# Minibinder variants against a Spirochaetota CBS domain-containing protein

The target is a CBS domain-containing protein from Spirochaetota.

Target sequence: MEKVKDILASKGTEVISVRPETGIMKALEVMAEHNIGAILVLDTSGEVAGIFSERDLARKIILKAHSCDTTLVGEIMTSKITYTDPSASIEDCMDLMTSHHFRHLPVKDNGKLVGLISIGDVVKALIERQGRIISQQAFEIGQNERKHTGAI

Starting binder: SPLLTGSQIRRNFFRRVRYLLRKAKRAKARGESLATQRRIHAQMRAAFRRYRRQTARAAALGIPD

Predicted complex (target, then binder):
Amino acid sequence: MEKVKDILASKGTEVISVRPETGIMKALEVMAEHNIGAILVLDTSGEVAGIFSERDLARKIILKAHSCDTTLVGEIMTSKITYTDPSASIEDCMDLMTSHHFRHLPVKDNGKLVGLISIGDVVKALIERQGRIISQQAFEIGQNERKHTGAI
Amino acid sequence: SPLLTGSQIRRNFFRRVRYLLRKAKRAKARGESLATQRRIHAQMRAAFRRYRRQTARAAALGIPD
């Protein structure tokens, strides 16, 4: 798992979205249905207007006494968006997200929105890669031991 | 210990993971044992689990970023 495209292949590439005019409760229903902690918010042209997350709910609804029944996603979503692309390395994504405090990165491929990745996705990918490196070393050591014990 | 903000949880987590990734890279380059390399990898998994727990707790308690 070396690049953003590998994360998208692992988690799926379906672009699940709502509109800025979508009510918070409806957005949460869509997120629960798809088992996602953040959702893209697209305008009528299909461009990203923002990202709405469970953290936005906790920070902006609970702490600011907004009503979930009457608040629209567009009112509380994160609207300052930075993109990545499928060829970007997962290390560069981690560095970008930590230096700018981004929790999510929408992914564009030649101007087309193709997915969304999270901090958790990136770090999970790095940890899984490290596990594969160790497994390959263990396999190579086992092969060398068989060659030495088999050489009569 | 004091309750951490979401920003503090993320900063502590990334600093820990970055350190462990560098340590793992050096251990591989030096030819350290598989047991050592597996220990470092287990520390990465533990750091990720702690991050998820701290993040979930902060969200449940309404702690700001």

All structures and binding outcomes here are computed predictions, not measurements.

## Trial 1: K28A

Is binding to the target worse or better with K28A?

Prediction: Neither; about the same. In the binder's first helix, K28 lies against target I133 and Q137. Alanine gives up both, and binder F14 loses target V123, so these contacts seem dispensable. The starting binder remains the template, the best design so far, on which each change is made.

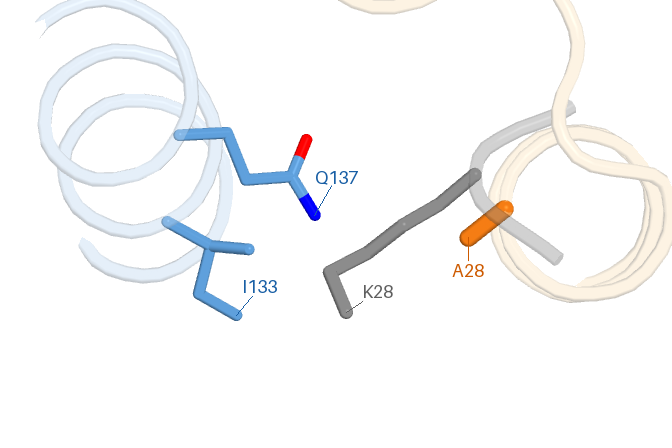
K28A beside target I133 and Q137, with the old side chain gray, the new one orange and target residues blue. Here and below, any dashes link polar atoms that lie close in one sampled model; the discussion ignores those that don't recur across predictions.

## Trial 2: F14L and K28A

How does binding shift, if at all, with F14L and K28A?

Prediction: It shifts upward. In helix 1, F14 meets target M94, T98, I119 and V123, while leucine keeps only M94 and I119. Since K28A alone is neutral, F14L probably supplies the gain, perhaps by fitting this largely hydrophobic patch more comfortably. Both changes enter the template.

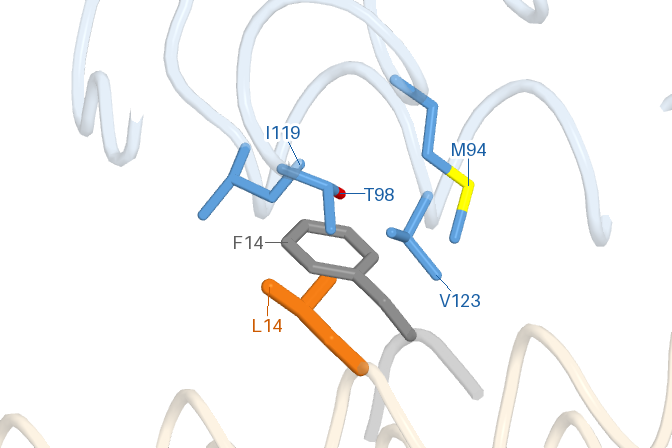
F14L with target M94, T98, I119 and V123.

## Trial 3: F48Y

Does F48Y favour or disfavour binding?

Prediction: It does neither. In helix 2, F48 rests on target G120, K124 and I127, and tyrosine retains K124 and I127. Binder R18 loses its salt bridge to target D95, and binder H41 stops packing against target I127. The added hydroxyl appears tolerated, but the template keeps F48.

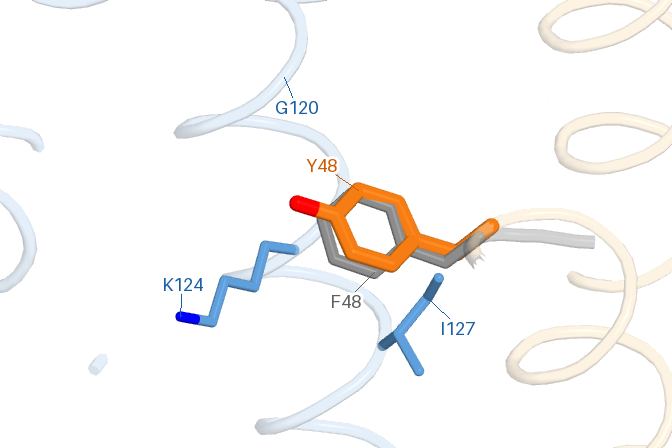
F48Y with target G120, K124 and I127.

## Trial 4: R18I and H41N

How do R18I and H41N rate as changes to binding?

Prediction: Harmful, most likely. R18 in helix 1 touches target M94 and pairs with D95. H41 in helix 2 nestles among target I127, Q130, G131 and I134, hydrogen-bonding to the backbone of I127 and G131. The variant binds in a different modelled position, with I18 against target M25, L28 and E29, and N41 against target I62. Either lost anchor could explain the move, and neither change is kept.

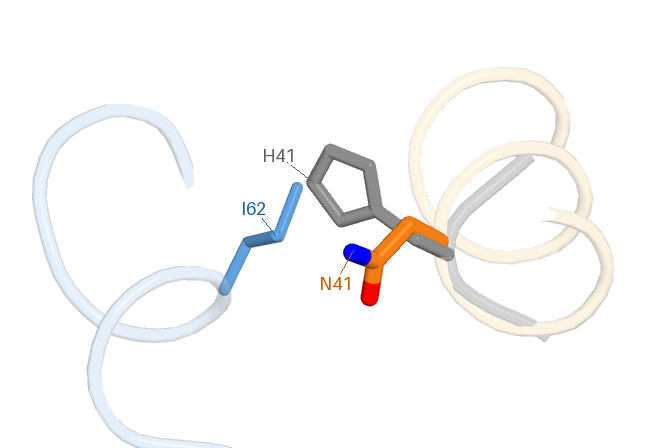
H41N near target I62, with the old binder overlaid on the new pose.

## Trial 5: R18K and F48A

Is binding worse or better with R18K and F48A?

Prediction: Worse. Lysine still reaches target M94 but, despite its positive charge, misses the salt bridge to D95. Alanine merely grazes target I127, leaving G120 and K124. Either loss may matter, and a new contact between binder F13 and target I119 does not compensate. The template stands.

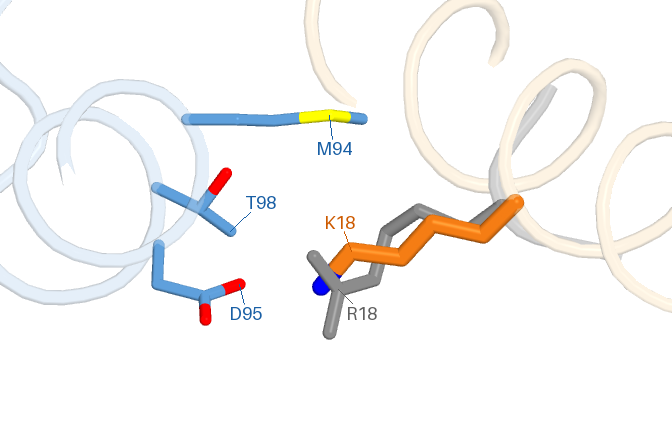
R18K with target M94, D95 and T98.

## Trial 6: Q37I

Which way, if any, does binding move with Q37I?

Prediction: Sharply downward. Q37 in helix 2 leans on target I134 and hydrogen-bonds to target Q137. With isoleucine, the binder cannot be placed reliably. The branched, nonpolar side chain cannot supply that hydrogen bond, which may explain the drop. Q37 stays.

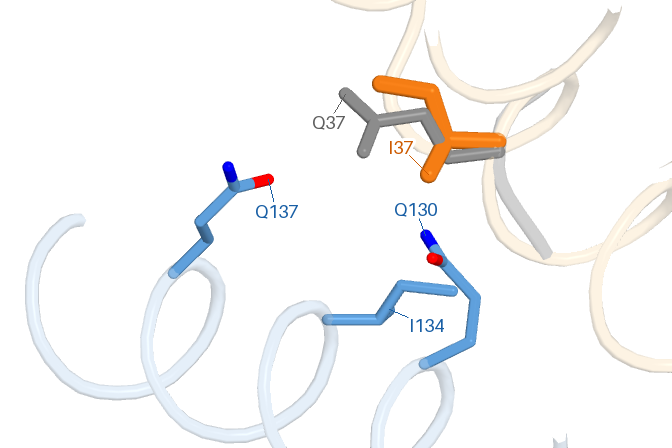
Q37I overlaid on the earlier pose, with target Q130, I134 and Q137.

## Trial 7: L14W and R18S

Do L14W and R18S favour or disfavour binding?

Prediction: They strongly disfavour it. Tryptophan keeps target M94 but trades I119 for T98. Serine makes no lasting contact, giving up arginine's hold on target M94 and D95. Extra bulk, the missing charge pair or both could be responsible. The template is unchanged.

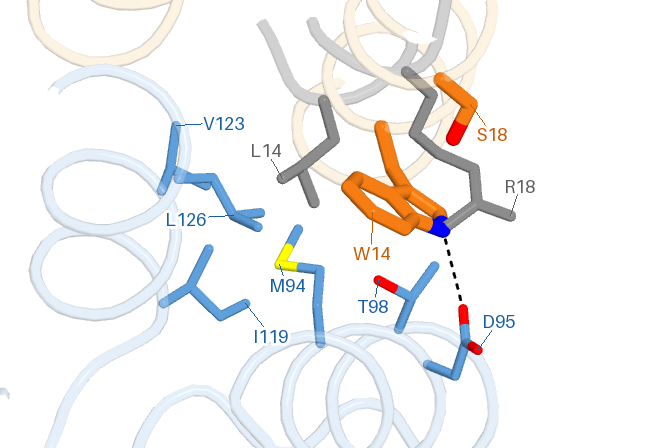
L14W and R18S with target M94, D95, T98 and I119.

## Trial 8: R38F and H41Y

What is the verdict on R38F with H41Y?

Prediction: Very harmful, most likely. R38 in helix 2 only brushes target I134 and A138, whereas H41 bonds to the target backbone. The variant has no dependable placement. Tyrosine may be too large for histidine's niche, though its effect cannot be separated from R38F. Both changes are dropped.

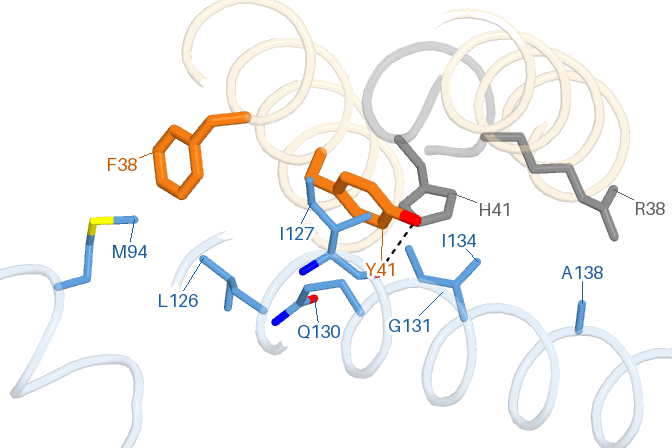
H41Y and R38F with target I127, Q130, G131, I134 and A138.

## Trial 9: L34D

Does L34D make binding worse or better?

Prediction: Far worse. L34 in helix 2 sits against target Q137, A138 and I141. Aspartate leaves the binder's position uncertain, plausibly because burying a charge on this mostly nonpolar surface is costly. The template keeps L34.

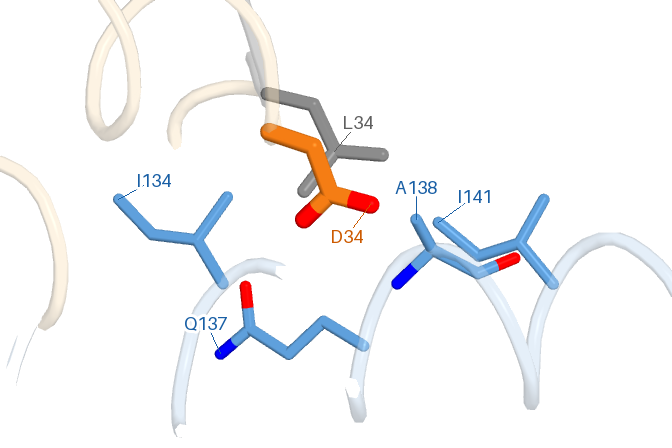
L34D overlaid on the earlier pose, with target Q137, A138 and I141.

## Trial 10: L34V and F48S

How does binding shift, if at all, with L34V and F48S?

Prediction: It falls steeply. Valine shortens the side chain facing target A138 and I141, and serine removes the ring covering target G120, K124 and I127. No trustworthy complex emerges. Thinner packing at both ends of helix 2 is a possible cause, and neither change carries forward.

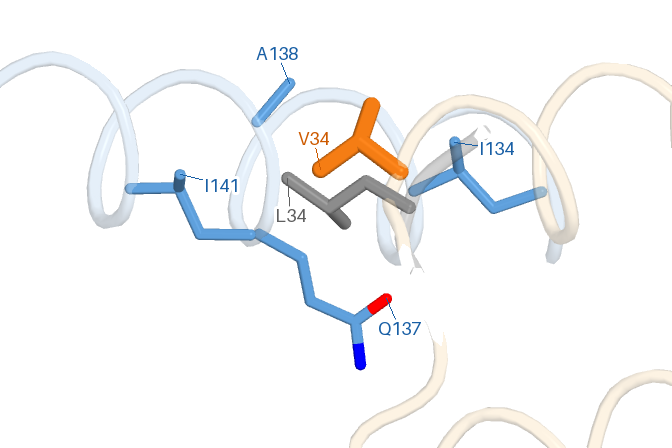
L34V with target I134, Q137, A138 and I141.

## Trial 11: F13Y and F48D

Is binding favoured or disfavoured by F13Y and F48D?

Prediction: Disfavoured. Binder position 13, in helix 1, touches target V123 with either ring. Aspartate at 48 retains only target I127, setting a charge against a hydrophobic side chain. That makes F48D the likelier cause, though it is not tested alone. The template stands.

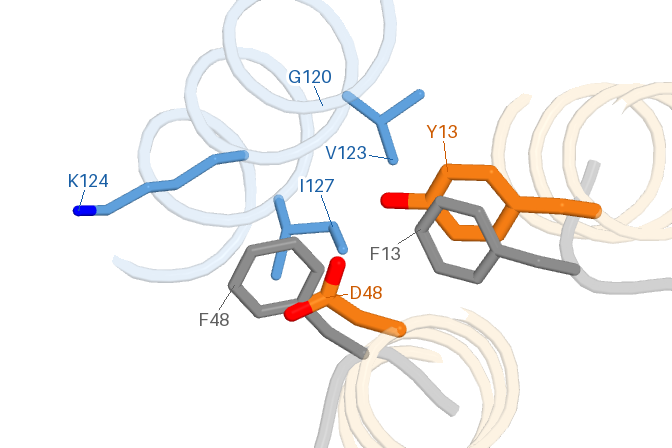
F48D and F13Y with target G120, V123, K124 and I127.

## Trial 12: Q37R and H41Y

How do Q37R and H41Y rate together?

Prediction: Very harmful, most likely. The template's hydrogen bonds to target Q137, I127 and G131 disappear as the binder relocates, with R37 skimming target I62 and Y41 meeting target A58. The larger side chains may not fit the original site. Neither is kept.

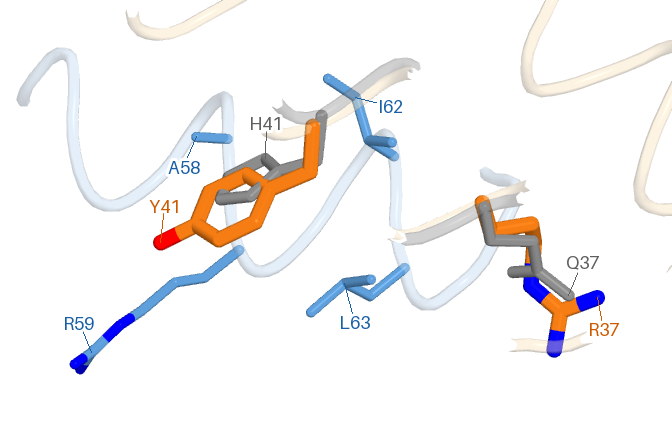
H41Y and Q37R near target A58 and I62, with the old binder overlaid on the new pose.

## Trial 13: F48L

Is binding worse or better with F48L?

Prediction: Better. Leucine releases target G120 but holds K124 and I127. Elsewhere, the backbone of binder G6 gains a hydrogen bond to target R103, binder R10 meets target H101, and binder Y51 meets target I119. The benefit may come from this resettling rather than from local packing. F48L enters the template.

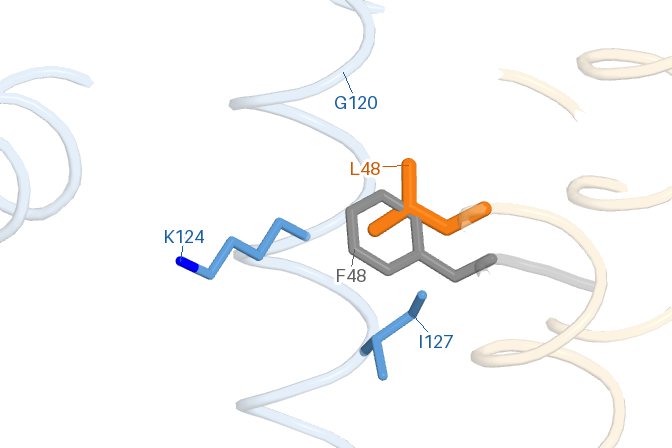
F48L with target G120, K124 and I127.

## Trial 14: V17F and L48F

Which way, if any, does binding move with V17F and L48F?

Prediction: Upward. In helix 1, V17 reaches only target V123, while phenylalanine spans M94, V123, L126 and I127. The restored F48 covers target G120, V123 and I127. Binder L21 gains packing and binder K25 a salt bridge with target E91, although the G6 hydrogen bond goes. Fuller hydrophobic coverage by F17 is a plausible reason, and the template takes both changes.

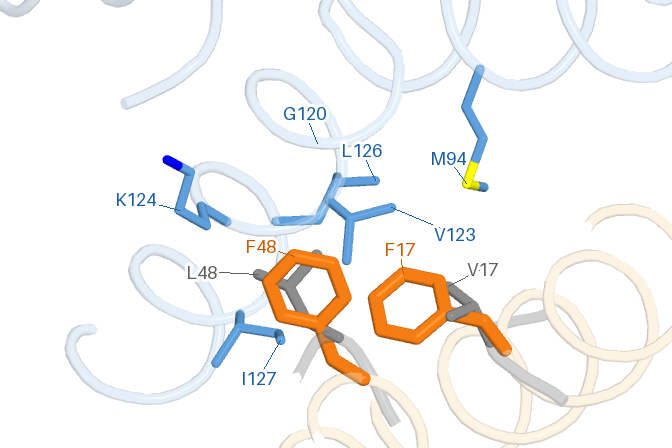
L48F and V17F with target M94, G120, V123, L126 and I127.

## Trial 15: S7G and F48I

Do S7G and F48I favour or disfavour binding?

Prediction: They disfavour it. S7 in helix 1 has no stable partner, and glycine scarcely reaches target R103. Isoleucine keeps target V123 and I127 but leaves G120, while binder F17 loses target I127. Glycine may loosen its helix, or isoleucine's shape may disturb the packing. The template is unchanged.

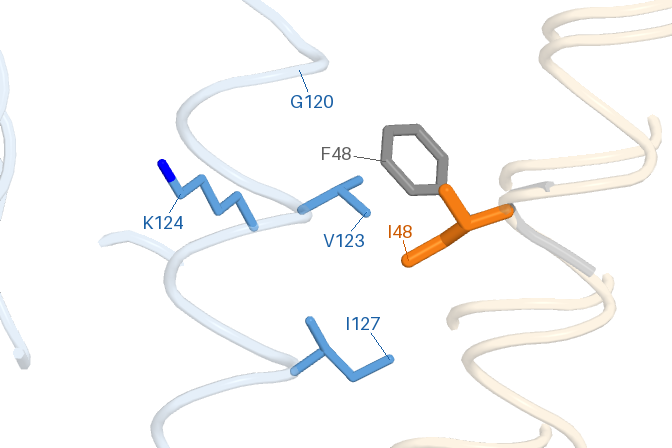
F48I with target G120, V123, K124 and I127.

## Trial 16: L14A and L34S

What is the verdict on L14A with L34S?

Prediction: Neutral, most likely. Alanine keeps target T98 but loses I119. Serine leaves target Q137 and I141 and only skims A138. Binder R10 and R18 gain hydrogen bonds to target T98, with R18 leaving target M94 and R10 escaping the like charge of target R103. These adjustments may offset the lost packing. The template keeps both leucines.

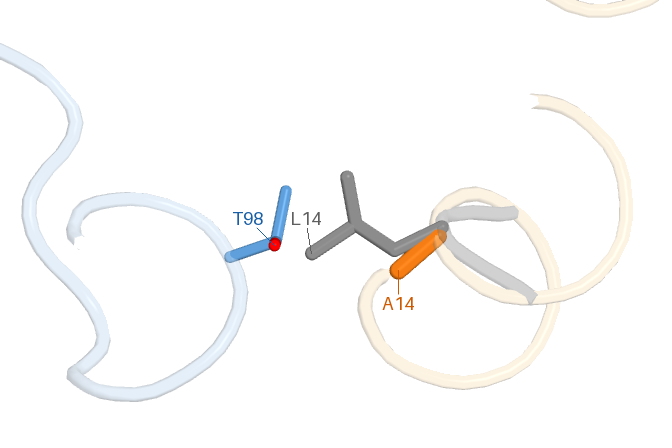
L14A near target T98, with the old binder overlaid on the new pose.

## Trial 17: L14A and M44W

Is binding worse or better with L14A and M44W?

Prediction: Far worse. In the template, L14 meets target T98 and I119, and M44 in helix 2 lies against target I127 and Q130. The variant cannot be positioned with confidence. Since L14A is tolerated alongside L34S, crowding by tryptophan is the likelier explanation. Neither change is kept.

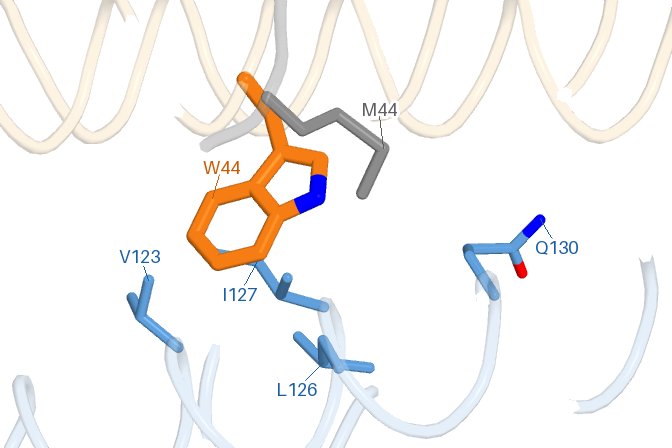
M44W overlaid on the earlier pose, with target V123, L126, I127 and Q130.

## The final design

The best design comes from trial 14 and carries F14L, V17F and K28A. It is predicted to bind far better than the start.

Final binder: SPLLTGSQIRRNFLRRFRYLLRKAKRAAARGESLATQRRIHAQMRAAFRRYRRQTARAAALGIPD

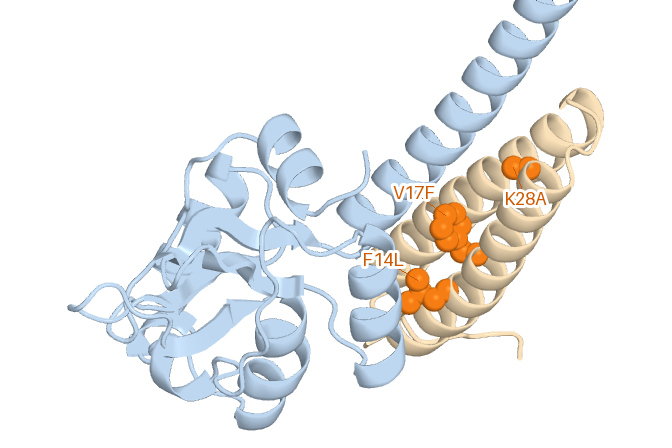
The final complex, target pale blue and binder pale orange, with side chains that differ from the start as orange spheres.

## What does this target want from a binder?

The predictions favour hydrophobic coverage of target M94, I119, V123, L126 and I127. On the binder, that means phenylalanine at 17, a moderately sized leucine at 14, flexible methionine at 44, and phenylalanine or leucine at 48. Around this core, they favour binder H41 and Q37 for hydrogen bonds to the target helix, and R18 for pairing with target D95. Binder position 28 can be small. Leucine suits 34, though serine is tolerated alongside L14A.

The clearest changes to avoid are L34D and Q37I. The predictions also disfavour replacing H41 or R18, tryptophan at 14 or 44, and alanine, serine, aspartate or isoleucine at 48, although that evidence comes only from paired changes.